# Side-chain swaps in a minibinder against a Streptomyces DUF6302 family protein

The target was a DUF6302 family protein from Streptomyces.

Target sequence: MTSSVDLLPAEHAYDFDYFSVRLENHQLLHSSVAVRVFRAPLLAVPVGGRRRGGYFSASEVSIGLAIRNALAGTPGFPNTKLRRALFPDCCHVVEWGETPPDTESDVALGRFYGYSERAIAAHVHQNLSPTRPRRSHIDAFGLSRDQRGKNGRS

Starting minibinder: RRRRYRRYSAGQRRVIRLALIDAFEEAERDLGEPLTRDERRQIAHRFAEIFDVPISLFEPIIFAA

Folding the sequences together gives this model.
């Protein structure tokens, strides 16, 4: 089975704005790439500064392998590997950089992935709420349409 | 190796499912075409990892047509 994975400029990623407001080191956006699986380009952010690793989940092993192969040749994605799902309800996950800590701490994980202290605090305080409105239909996925145009509205 | 999934209430799980449905609708609006099942599955796996939930939470939504 041949994968349909391409790398595109970072600005093509639907979740570019999600990362731009949450990463501690904004310079990483310039070295990021959009990984297009099928027709949905989503951001892969390299390691750098406080960001020690990253991940990108895949629904199939073949897709995961294609993502791994594409990123492994890209600067900023050291030790790119596919972690296959161990159970039927788990995801296959392409990982790069250091191994994430084995913890449930949102703070520890947020720091490992290089999110700002403000973003980590907001995540810790703003667990899911059935009554909290979202303006972007992709906000729970981590995408915001209102944030895609940096020259426009917020 | 995977530890237990994050615990959510039934209401929270409903919100998570609705968030995925909203993401599908937005993607379809943006593309101007319906998503394929494979595309739905791939997006659902991103949500599953982000929310630390089993993919089975989303199976009815992936296969709804």
């Amino acid at each position: 089975m041949t994968s349909s994975v391409d790398l595109l400029p970072a600005e093509h990623a639907y979740d570019f704005d999600y990362f731009s407001v949450r990463l501690e080191n904004h310079q990483l956006l310039h070295s990021s790439v959009a990984v297009r699986v099928f027709r949905a380009p989503l951001l892969a952010v390299p390691v750098g500064g406080r960001r020690r690793g990253g991940y990108f989940s895949a629904s199939e092993v073949s897709i995961g392998l294609a993502i791994r192969n594409a990123l492994a040749g890209t600067p900023g994605f050291p030790n790119t590997k596919l972690r296959r799902a161990l159970f039927p309800d788990c995801c296959h996950v392409v990982e790069w950089g250091e191994t994430p800590p084995d913890t449930e701490s949102d703070v520890a994980l947020g720091r490992f992935y290089g999110y700002s202290e403000r973003a980590i605090a907001a995540h810790v305080h703003q667990n899911l709420s059935p009554t909290r409105p979202r303006r972007s239909h992709i906000d729970a996925f981590g995408l915001s349409r209102d944030q895609r145009g940096k020259n426009g509205r917020s | 190796r995977r530890r237990r999934y994050r615990r959510y209430s039934a209401g929270q799980r409903r919100v998570i499912r609705l968030a995925l449905i909203d993401a599908f609708e937005e993607a379809e609006r943006d593309l101007g075409e319906p998503l394929t099942r494979d595309e739905r599955r791939q997006i659902a796996h991103r949500f599953a990892e982000i929310f630390d939930v089993p993919i089975s939470l989303f199976e009815p939504i992936i296969f709804a047509a």

Every structure and every effect on binding described here came from computation, and none was measured.

## E33Q

With the binder swap E33Q, computed binding went down. Glu33, in a loop, had formed a salt bridge with the target's Arg39. Glutamine has nearly the same shape but no charge, so we can infer that the charge mattered, although the variant could not be placed reliably on the target. The starting design remained the current lead.

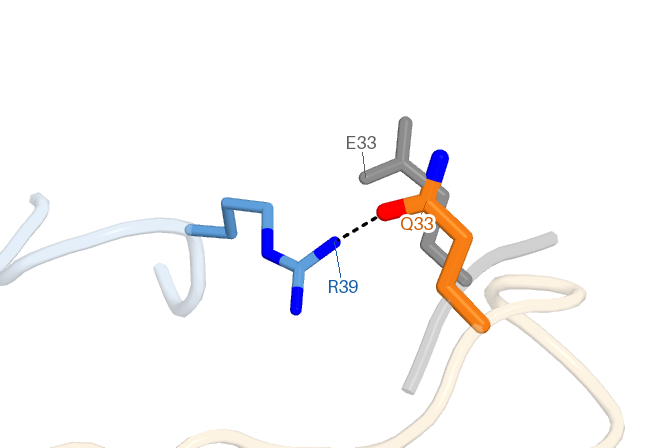
E33Q beside the target's Arg39, with the old side chain in gray, the new one in orange and target residues in blue. Here and below, any dashes link polar atoms that lie close in one sampled model; only those that persist from model to model count as bonds in the text.

## Y5V

Y5V was predicted to be neutral. The binder's loop residue Tyr5 had hydrogen-bonded to the backbone of the target's Asp89, whereas valine only grazed the target's Glu104. That bond seemed dispensable, but with nothing gained, tyrosine stayed.

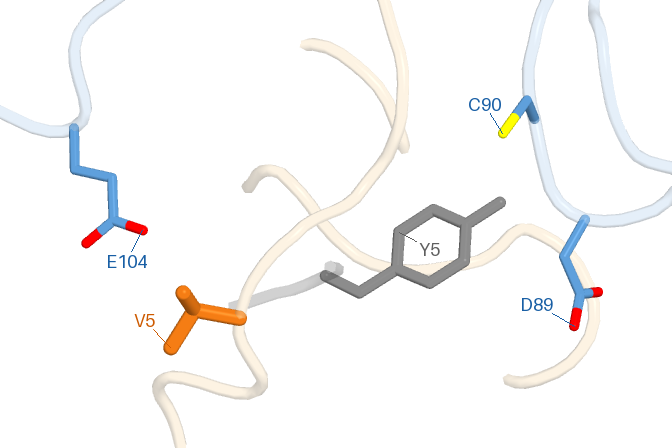
Y5V with the target's Asp89, Cys90 and Glu104.

## Q42E, R46N and I55K

Predicted affinity fell when Q42E, R46N and I55K came together. In the binder's second helix, Gln42 had rested against the target's Val37 and Phe38 and hydrogen-bonded to Ser57 and Ser59, while Arg46 had paired with the target's Asp15. Ile55, in the third helix, had made a backbone hydrogen bond with the target's Asp89. No trustworthy complex emerged, and we cannot single out one swap. All were dropped.

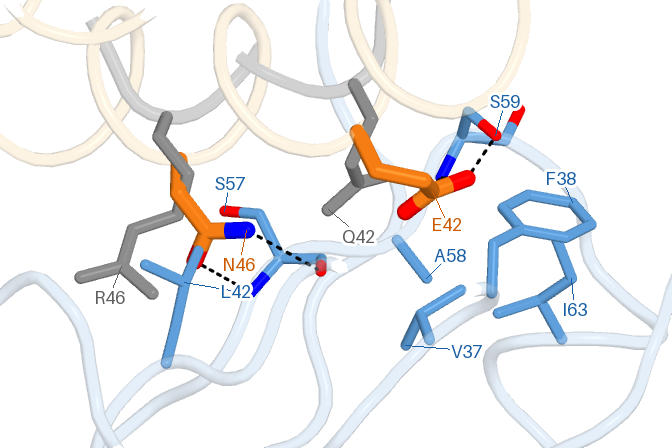
Q42E and R46N among the target's Val37, Phe38, Leu42, Ser57 and Ser59.

## D30F

D30F brought a predicted gain. Asp30, in the binder's first helix, had both touched and hydrogen-bonded to the target's Tyr14. Phenylalanine gave up the bond but still lay against the tyrosine, which suggests that an aromatic face suited this spot better than a carboxylate. This variant became the current lead.

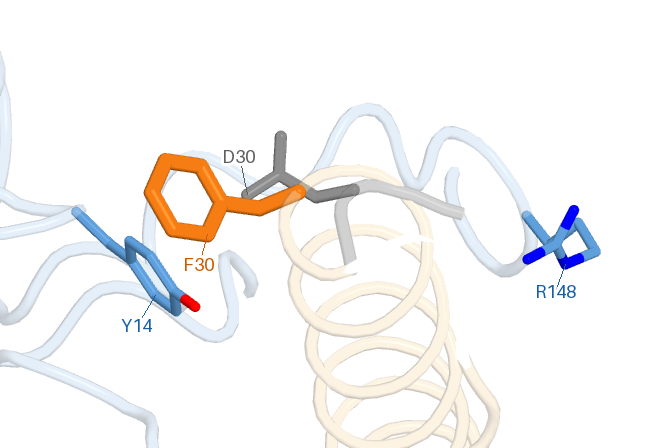
D30F near the target's Tyr14 and Arg148.

## R41G

Computed binding went down sharply with R41G. From the binder's second helix, Arg41 had made a salt bridge with the target's Glu60 and a hydrogen bond to the backbone of Ser59. Glycine merely brushed Ser59, and the binder shifted. Losing those bonds probably hurt, and glycine also tends to destabilize helices. Arginine was kept.

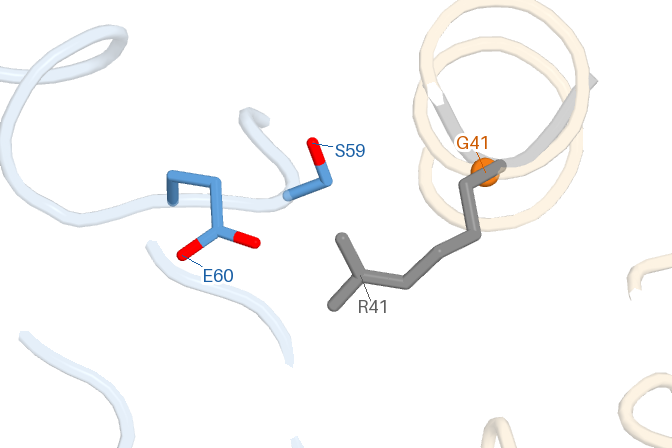
R41G opposite the target's Ser59 and Glu60.

## D52N

For D52N, predicted affinity held steady. Neither aspartate nor asparagine at this binder loop position made lasting contact with the target. The binder did move, separating its Ala23 from the target's Phe141 and its Glu26 from Arg145, apparently at little cost. The current lead stood.

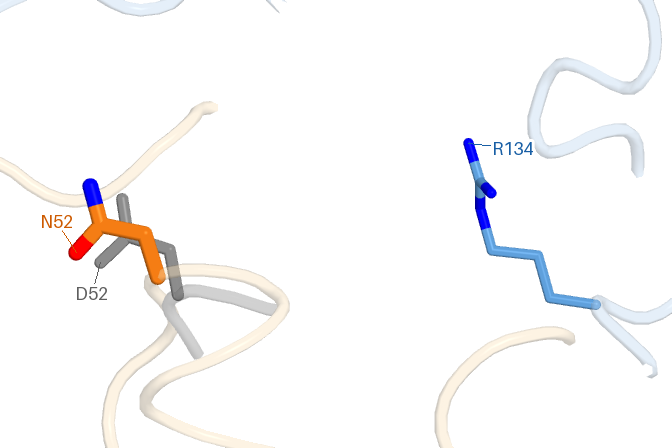
D52N with the target's Arg134.

## Q12Y

Q12Y was predicted to be strongly deleterious. Gln12, in the binder's first helix, had leaned on the target's Leu128. A bulky ring may have been hard to accommodate there, but the modelled complex was too uncertain to tell. The swap was discarded.

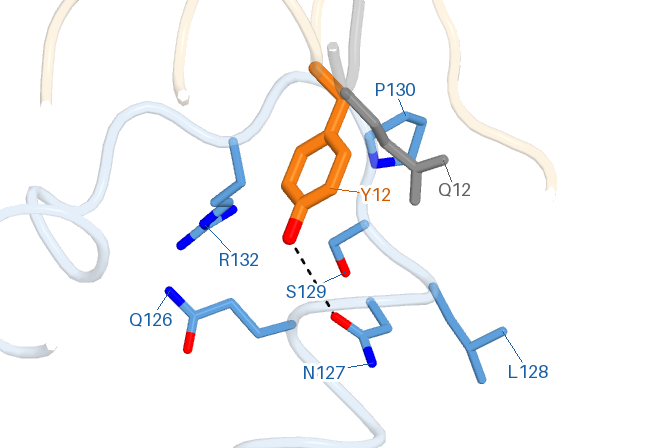
Q12Y alongside the target loop from Gln126 to Arg132.

## Q12E, A19M and I61V

Combining Q12E, A19M and I61V gave a large predicted loss. The binder's Glu12 still met the target's Leu128, Met19 added only a glancing touch there, and position 61 stayed clear of the target. The binder shifted and lost the bridge from its Glu26 to the target's Arg145, but so had the neutral D52N variant. The contacts therefore did not explain the loss, and none of these swaps was retained.

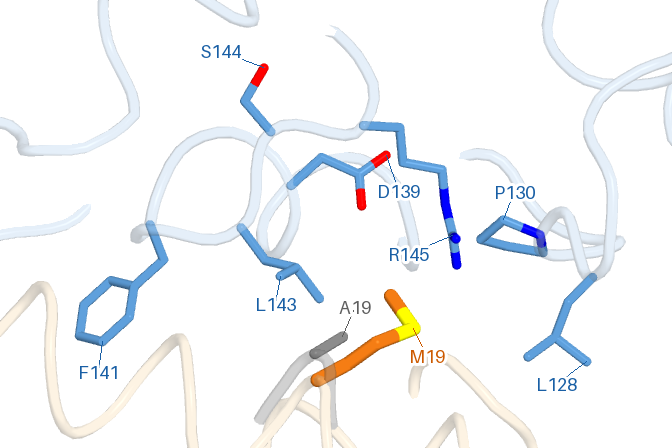
A19M with target residues including Leu128, Pro130 and Phe141.

## I50D

Predicted affinity rose with I50D. Ile50, in the binder's second helix, had scarcely reached the target's Tyr55. Aspartate hydrogen-bonded to that tyrosine, and its backbone bonded to the target's Asn151. The binder resettled, giving up contacts with the target's Phe56 and Arg145, among others. Evidently a polar partner served Tyr55 better than a loosely fitting hydrophobic one. The current lead now carried D30F and I50D.

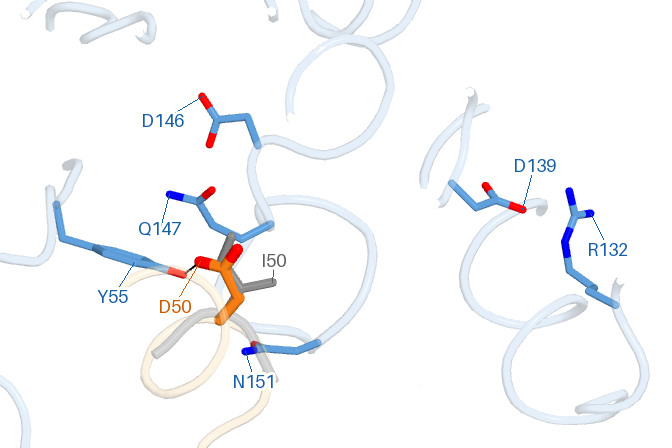
I50D among target residues including Tyr55, Arg132 and Asn151.

## L31M, E39P and I55L

Together, L31M, E39P and I55L sent computed binding far down. The binder's Leu31 and Glu39 had both engaged the target's Arg39, by packing and by a salt bridge respectively, and Ile55 had sat against the target's Asp89. Proline removes the charge and can distort a helix, making it a plausible culprit. However, it was not tested alone, and the binder's placement was unreliable. The variant was set aside.

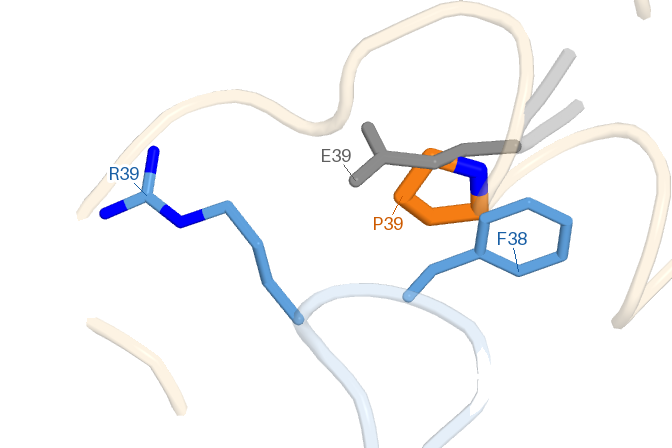
E39P beside the target's Phe38 and Arg39.

## Q12A, A23V and D50N

A steep predicted loss followed Q12A, A23V and D50N. In the binder, Ala12 lost a faint contact with the target's Pro130, and Val23 met Phe141 just as alanine had. Asn50 kept the hydrogen bond to the target's Tyr55 but lost the backbone bond to Asn151 as the binder moved. The bond to Tyr55 was thus not enough to protect this variant, though no single swap could be blamed. The current lead was unchanged.

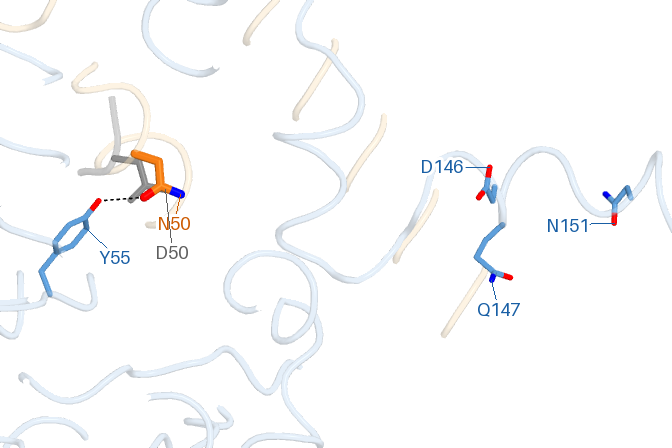
D50N with the target's Tyr55, Asp146, Gln147 and Asn151.

## E39K

E39K made predicted affinity fall steeply. Glu39, in the binder's second helix, had lain against the target's Phe38 while pairing with Arg39. Lysine would replace that attraction with repulsion, although no dependable complex was available to show it. Glutamate stayed.

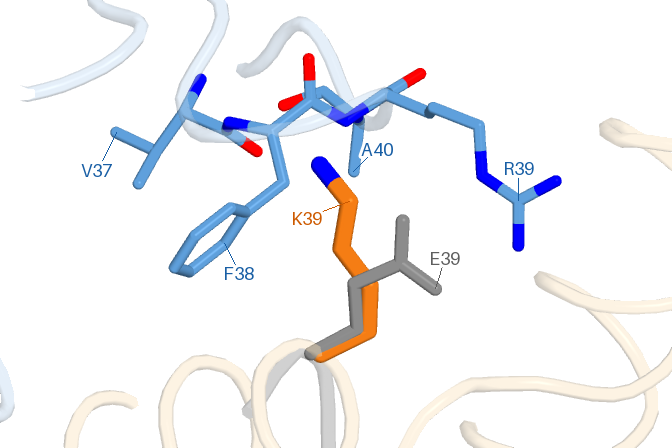
E39K laid onto the earlier design's pose, beside target residues Val37 to Ala40.

## E39L

E39L was predicted to be highly deleterious too, again with the binder's position unresolved. Leucine suits helices, carries no charge and could in principle cover the target's Phe38. What it shares with lysine and proline is that it cannot form a salt bridge with the target's Arg39, so the missing negative charge is the simplest explanation. The swap was rejected.

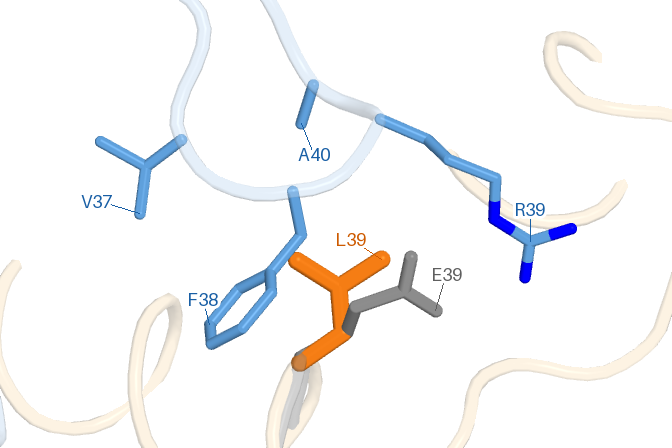
E39L laid onto the earlier design's pose, near the target's Phe38 and Arg39.

## L18R

L18R left computed binding essentially unchanged. Leu18, in the binder's first helix, had touched the target's Arg134, whereas arginine found no stable partner. After a shift, the binder's Glu39 gained a hydrogen bond to the backbone of the target's Arg39. These changes were either minor or offsetting, and leucine remained.

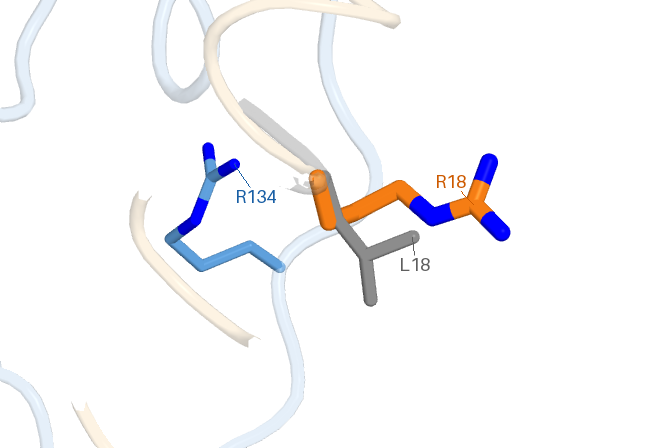
L18R with the target's Arg134.

## D22E

There was neither a predicted gain nor a loss from D22E. Asp22, also in the binder's first helix, had rested on the target's Arg134 and Ala140. The binder moved and the longer glutamate kept neither contact, suggesting that they contributed little. The swap was not adopted.

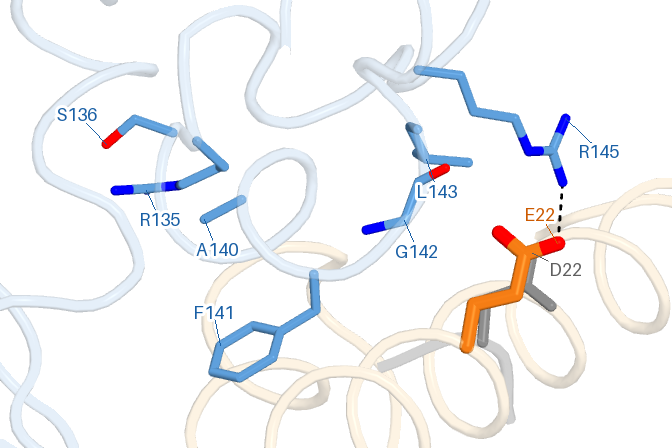
D22E near target residues including Arg135, Ala140 and Phe141.

## Q42Y

With Q42Y came a large predicted loss. Tyrosine kept the binder's contact with the target's Val37 and Phe38 and spread onto Ala40, Leu42 and Phe56. But the binder shifted, and glutamine's hydrogen bonds to the target's Ser57 and Ser59 were gone. Extra packing apparently could not replace them. This also fits the earlier variant containing Q42E, since glutamate lacks the amide that donates hydrogen bonds. Glutamine was retained.

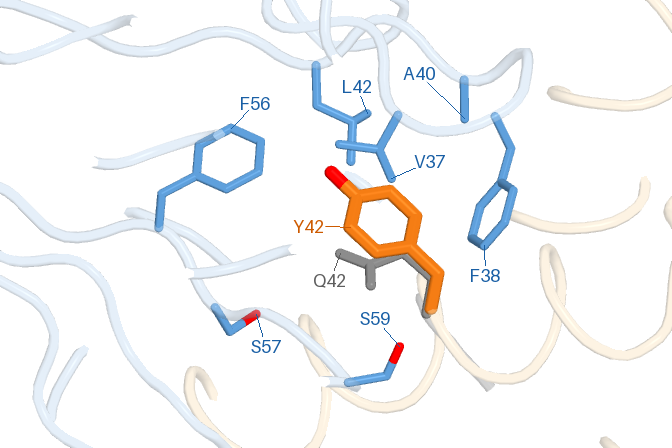
Q42Y among the target's Val37, Phe38, Leu42, Phe56, Ser57 and Ser59.

## E26D, R46V and E49Y

Computed binding went up with E26D, R46V and E49Y. The binder's Asp26 largely withdrew from the target's Phe141 and Leu143. Val46 still met the target's Leu42 but gave up the salt bridge to Asp15. Tyr49 traded a salt bridge with the target's Arg83 for hydrogen bonds to Arg83 and Arg132, while nestling against Tyr55, Cys91, Val93 and Arg132.

As the binder shifted, its Arg6 and Gln12 also reached the target backbone at Ser129 and Asn127, respectively. Tyrosine's combination of ring and hydroxyl offers an attractive explanation, but the credit belongs to the group. All three swaps were carried forward.

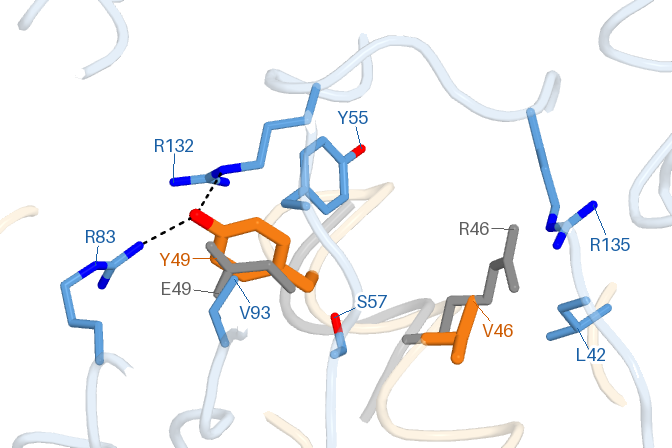
E49Y and R46V with the target's Leu42, Tyr55, Arg83, Val93 and Arg132.

## What this target wants from a binder

The best design overall carried E26D, D30F, R46V, E49Y and I50D. Its predicted affinity was far above that of the starting design, and its interface was modelled with confidence.

Final minibinder: RRRRYRRYSAGQRRVIRLALIDAFEDAERFLGEPLTRDERRQIAHVFAYDFDVPISLFEPIIFAA

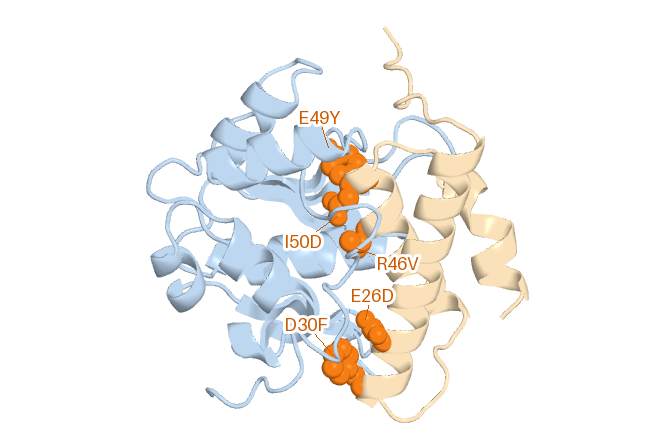
The whole final complex, with the target in pale blue, the binder in pale orange and side chains that differ from the start as orange spheres.

The predictions favored an interface built around the binder's second helix and the loop before it. They favored glutamates at binder positions 33 and 39 for the target's Arg39, arginine at 41 for Glu60, and glutamine at 42 for Ser57 and Ser59. They also preferred an aromatic ring at binder position 30 against the target's Tyr14, and aspartate at 50 beside Tyr55. Valine at 46 and tyrosine at 49 were supported only as part of a group.

The predictions argued against neutralizing or reversing the charges facing the target's Arg39, stripping the side chain from binder position 41, or putting tyrosine at 12 or 42. The swaps tried at binder positions 5, 18, 22 and 52 made little computed difference. Overall, they favored preserving the central salt bridges and hydrogen bonds, and adding packing around them.